# Designing a minibinder against a Marinobacter response regulator

Our target is a two-component system response regulator from Marinobacter.

Target sequence: MDNIQATTPLVLIAEDDPDDRMLIREAFEERCPNCRLRFVQDGEELMAFIGESLSDAQNLSPSVLPDMVLLDLNMPLKDGRESLIELRNIALFEQVPTVVMTTSESDEDKQFCLANGADDYLVKPSSYTKLLDAVESLQPYFLKNTGNH

Starting binder: SKDYKKMSVKELGKIFKRLLKKFYANGKKLSDEDKEEISQVYKYLSKKIKKRGGEMEVPYLDNKVKYIMSN

Nothing here is measured in a lab: every structure and every outcome is a computed prediction.

## K64E

We begin with K64E, which ranks worse than the starting design. In the binder's third helix, K64 forms a salt bridge with target D56 and a hydrogen bond to N59. Glutamate plausibly turns that attraction into repulsion, and the variant has no reliable docked position.

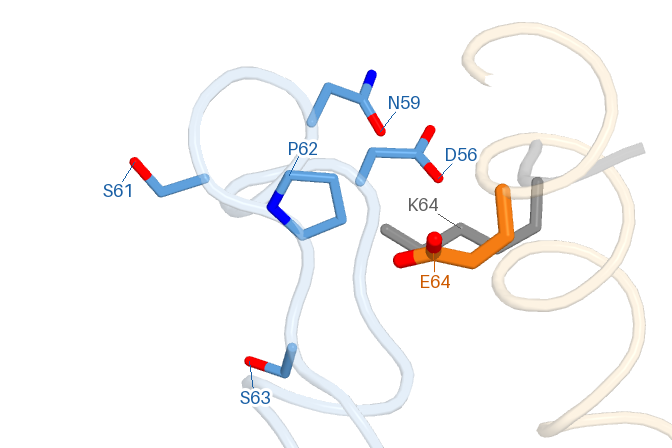
K64E beside target D56 and N59, with the old side chain gray, the new one orange and target residues blue. Each close-up shows one of several predicted models, with close polar atoms joined by dashes; the description keeps to bonds found in a majority of the models.

## G13H+N63Y+Y67T

G13H+N63Y+Y67T ranks far worse, and its placement is uncertain. In the parent, binder N63 hydrogen-bonds to target N59 and the D56 backbone, Y67 rests against N59, and G13 only grazes Q95. Lost contacts or added bulk could be responsible.

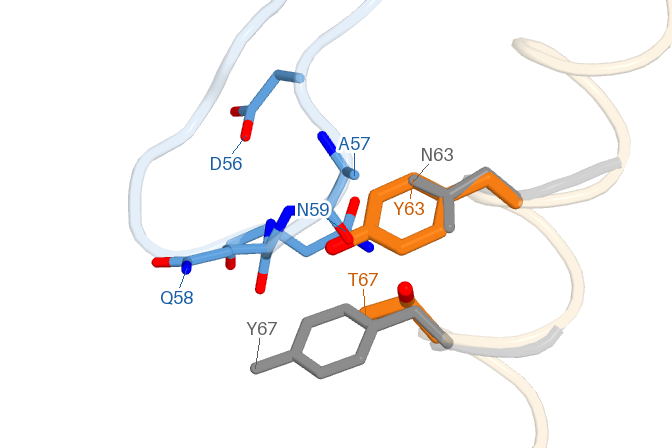
N63Y and Y67T laid onto the parent's pose, near target D56 and N59.

## K17Q+S39M

With K17Q+S39M, predicted binding weakens sharply and no clear pose emerges. K17, in the binder's first helix, pairs with target D67, hydrogen-bonds to the P66 backbone and touches Q95. Glutamine gives up the charge, while binder S39 has no stable contact to lose. We cannot separate their effects.

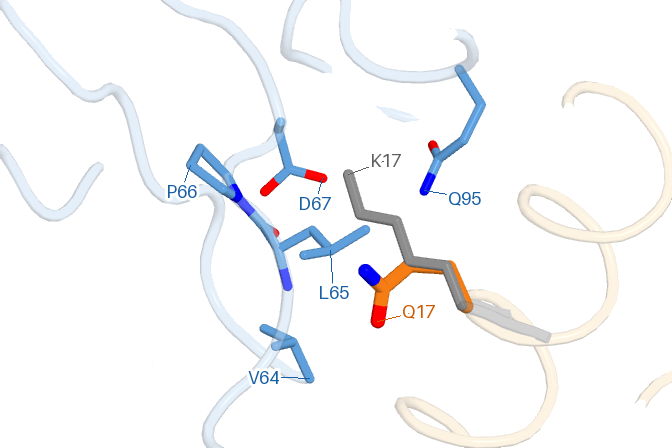
K17Q laid onto the parent's pose, near target P66, D67 and Q95.

## R52S+E57F

R52S+E57F also ranks far below the parent, without a dependable pose. Binder R52 forms a salt bridge with target E94, and E57 lies against I90 and L92 while hydrogen-bonding to the A91 backbone. Serine cannot replace the salt bridge, nor the phenylalanine ring the hydrogen bond.

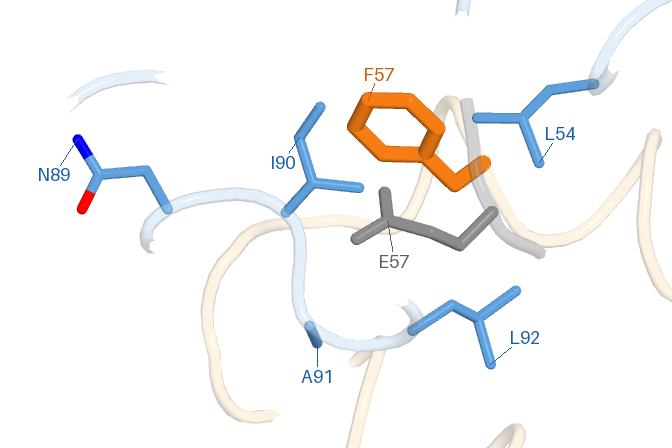
E57F laid onto the parent's pose, near target I90, A91 and L92.

## Y60L

Y60L is predicted to weaken binding greatly. Binder Y60 sits against target L54 and L92 and hydrogen-bonds to the S63 backbone. With leucine the docking becomes uncertain, suggesting that this site needs tyrosine's ring, its hydroxyl, or both.

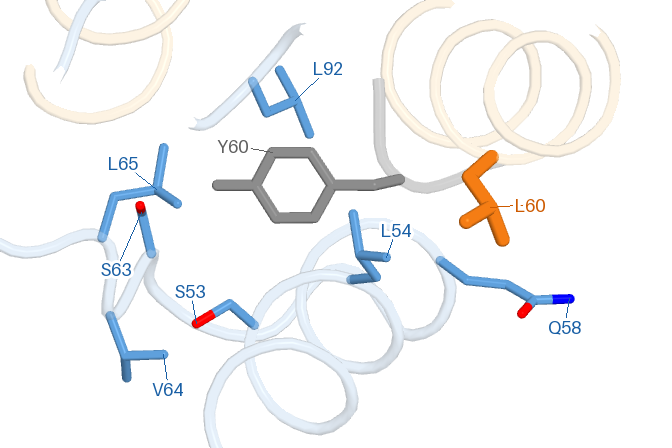
Y60L among target L54, S63 and L92.

## Y24L+G54Q

Y24L+G54Q ranks far better and becomes the parent. Binder Y24 contacts target S61 and P62, whereas the smaller leucine meets A6. In the third helix, Q54 adds a hydrogen bond to the target's N89 backbone where glycine had no steady contact.

Notice the rearrangement elsewhere: binder K17 gains target V64 and the L65 backbone, while M56 leaves L54 and I90. The binder seems to seat itself differently, though neither mutation can take sole credit.

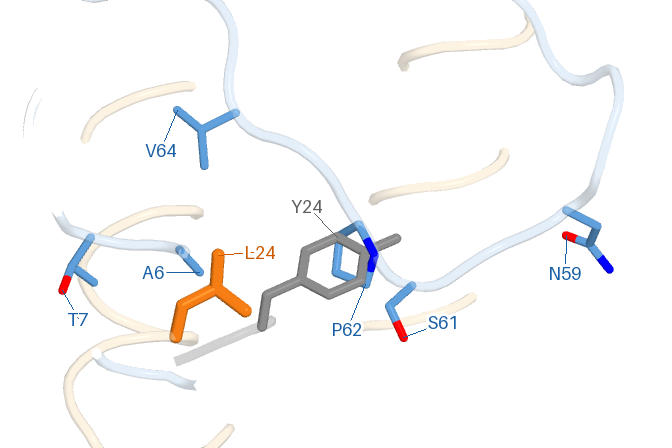
Y24L near target A6, S61 and P62.

## K10R+L20V+Y67D

Next, K10R+L20V+Y67D ranks worse. Binder R10 keeps lysine's contacts with target E94 and Q95, adding a backbone hydrogen bond to E94 and a salt bridge with D119. But binder V20 no longer reaches target V64, and binder D67 loses tyrosine's contact with P62. The lost packing may outweigh the polar gains.

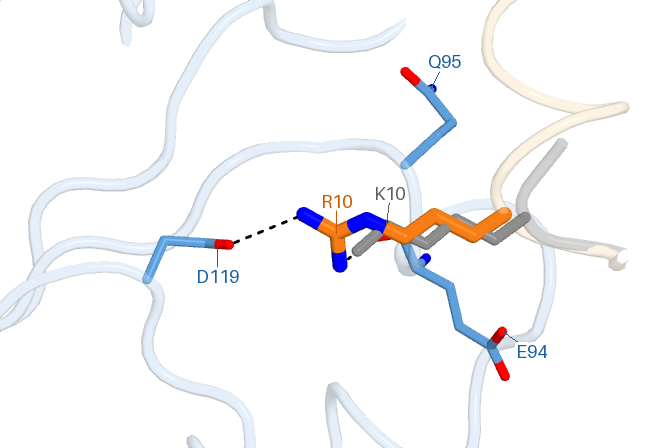
K10R near target E94, Q95 and D119.

## K17Y+Q54G

K17Y+Q54G is predicted to weaken binding. Binder Y17 touches target L65 and Q95 but lacks lysine's backbone hydrogen bonds and D67 salt bridge. Restoring glycine removes the bond to target N89, and binder L20 and K21 both leave V64. Any of these losses could contribute.

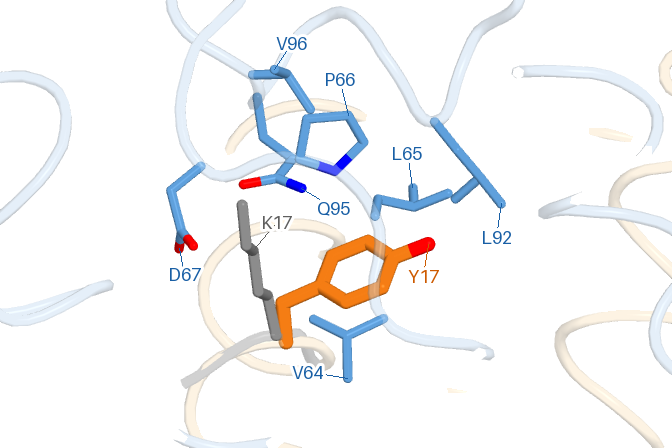
K17Y near target L65, D67 and Q95.

## K21R

K21R ranks about level with the parent and is not kept. Arginine preserves this first-helix position's contact with target V64 and salt bridge with D67. It adds a hydrogen bond to the A6 backbone but approaches the positively charged target R36, so gain and cost may cancel.

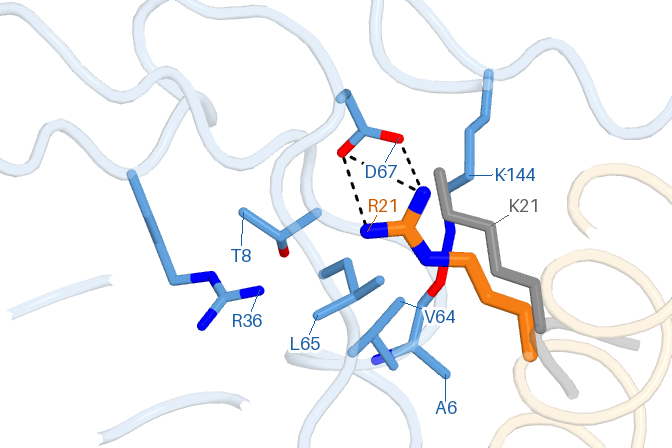
K21R near target A6, R36, V64 and D67.

## K17Q

K17Q alone leaves the ranking essentially unchanged, so the parent stays. Binder Q17 simply rests on target L65, giving up lysine's backbone hydrogen bonds and D67 salt bridge. Those appear dispensable here, perhaps because binder K21 also pairs with D67.

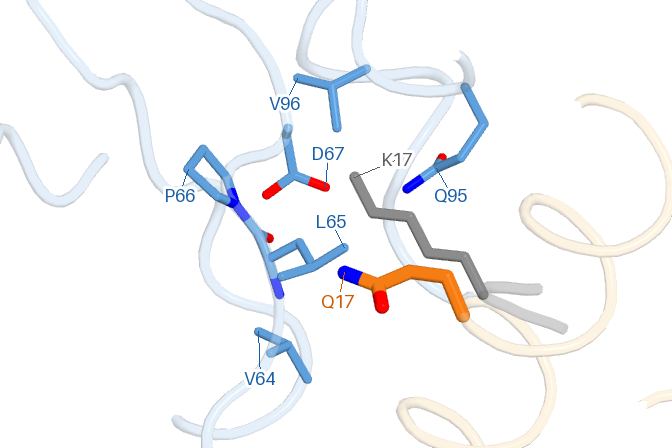
K17Q near target L65, P66 and D67.

## K17L+L20I+A25M

For K17L+L20I+A25M, the ranking drops steeply and the pose is unresolved. Leucine at binder position 17 offers no side-chain hydrogen bond, isoleucine reshapes the contact with target V64, and methionine adds bulk where alanine just brushes target T7. The cause remains open.

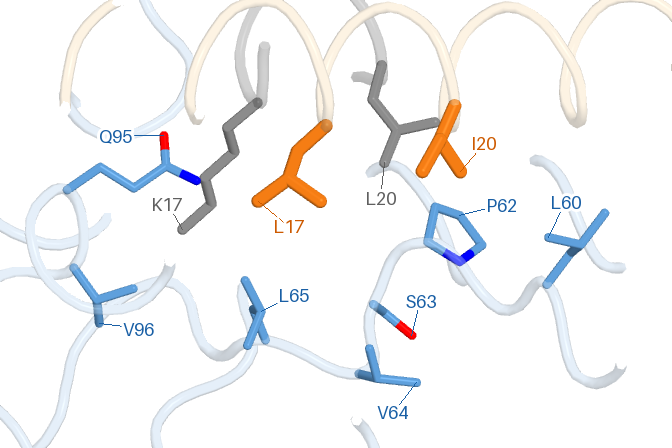
K17L and L20I near target V64, L65 and Q95.

## L24F+Y60F

L24F+Y60F ranks far worse. Binder F24 trades target A6 for L60, S61 and P62, much like the original tyrosine. F60 still touches target L54 and L92, but without a hydroxyl it loses the S63 hydrogen bond. Binder K17 and K21 also leave target V64. This fits a need for the hydroxyl, though the ring at 24 could be to blame too.

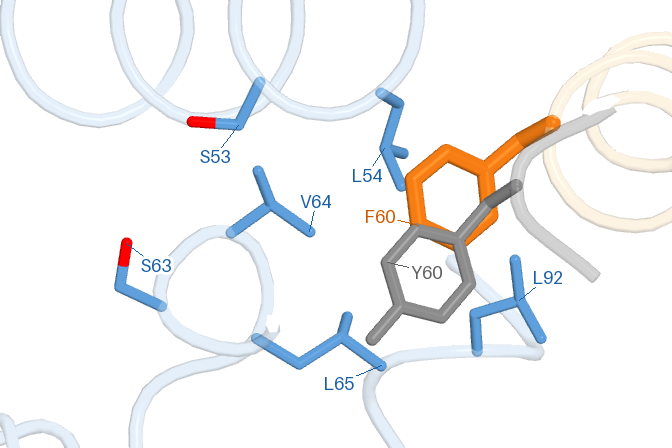
Y60F among target L54, S63, V64 and L92.

## K21R+M56Q+K64A

K21R+M56Q+K64A is predicted to strengthen binding and becomes the parent. Binder R21 keeps the salt bridge with target D67 and reaches the A6 backbone, this time without coming close to R36. Position 56 has no steady contact before or after.

In this pose binder K64 already lacks its D56 salt bridge and lies against target P62 and S63; alanine retains P62. Binder L20 gains target P62 and Y67 gains S61, so the smaller side chain may let that loop settle closer. Since K21R alone made no difference, the gain probably needs at least one of the other mutations.

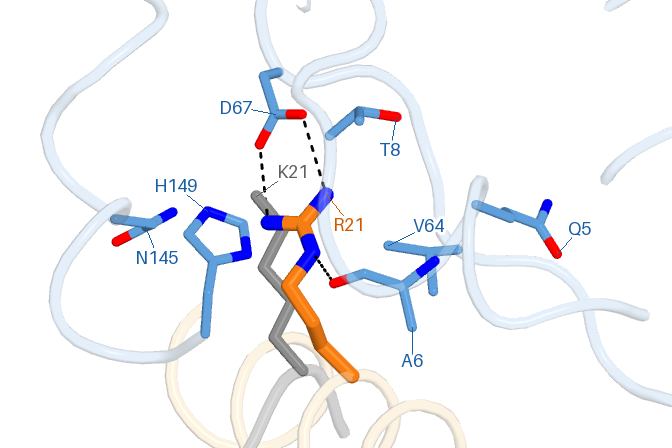
K21R near target A6, V64 and D67.

## R21H+I49F+R52K

R21H+I49F+R52K ranks far lower, with no trustworthy pose. Histidine is shorter than binder R21 and mostly uncharged, a poorer partner for target D67. Phenylalanine may crowd target A91 and L92, where binder I49 fits, and lysine alters the pairing with E94. All are plausible causes.

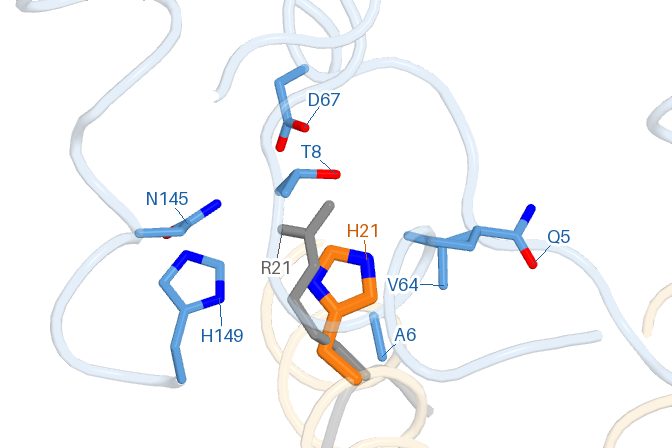
R21H laid onto the parent's pose, near target A6 and D67.

## R18E+R52P+L61I

Predicted binding falls sharply with R18E+R52P+L61I, and docking is again uncertain. Binder R18 has no regular target partner. Proline removes the salt bridge to target E94 and may distort the binder's second helix, while isoleucine changes the shape presented to target L92.

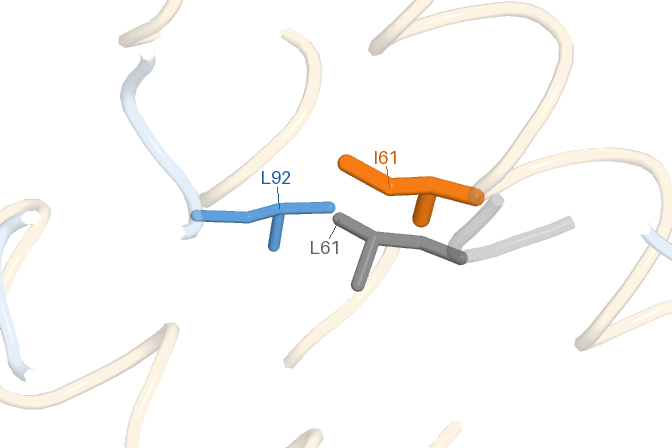
L61I beside target L92.

## K17Q

On the current parent, K17Q ranks better and is kept. Binder Q17 gives up the salt bridge with target D67 and the P66 hydrogen bond, but holds the L65 backbone bond and lies against that residue. Binder R21 gains target V64, K14 gains Q95, and L24 gains Q5.

This same mutation made no difference earlier. Perhaps, with R21 serving target D67, a neutral neighbor lets the first helix fit more closely.

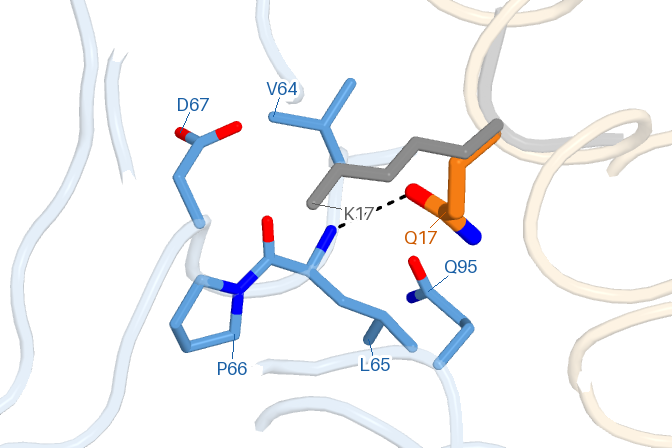
K17Q near target V64, L65 and D67.

## The resulting design

The best design carries K17Q+K21R+Y24L+G54Q+M56Q+K64A. It ranks far above the start, with a confidently predicted interface.

Final binder: SKDYKKMSVKELGKIFQRLLRKFLANGKKLSDEDKEEISQVYKYLSKKIKKRGQEQEVPYLDNAVKYIMSN

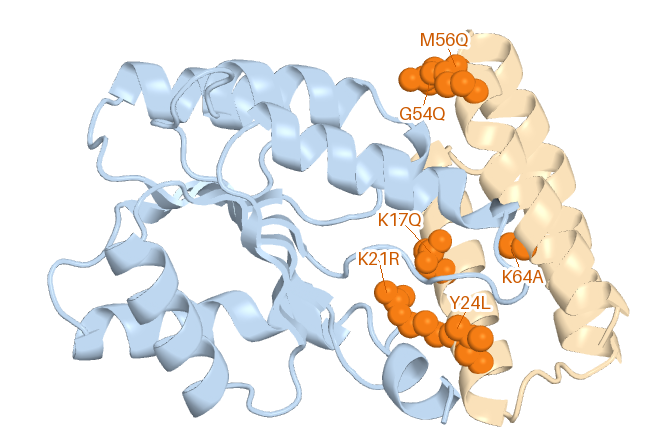
The final complex, with the target pale blue, the binder pale orange and side chains that differ from the start as orange spheres.

## What this target wants

The predictions favor hydrophobic cover over two target regions. Around A91 and L92, the binder supplies V9, L45, I49 and L61. Along the loop from L60 to L65, it supplies L20 and Y67, with a small A64 beside them. Binder Y60 spans both regions and hydrogen-bonds to the S63 backbone, and both variants replacing it rank far worse.

Around that core, the predictions favor polar side chains that reach the target's backbone: binder Q17 to L65, Q54 to N89, and E57 to A91 and L92. Positive binder residues meet the target's acids: R21 with D67, R52 with E94, and K28 with D2.

In the binder, avoid leucine at 60 and, at least in the starting pose, glutamate at 64. Be wary of a ring at 24, a shorter side chain at 20, or replacing R52, although that evidence comes from combined mutations. Finally, judge each mutation in its own parent: as K17Q shows, a design can give up a salt bridge and still rank better.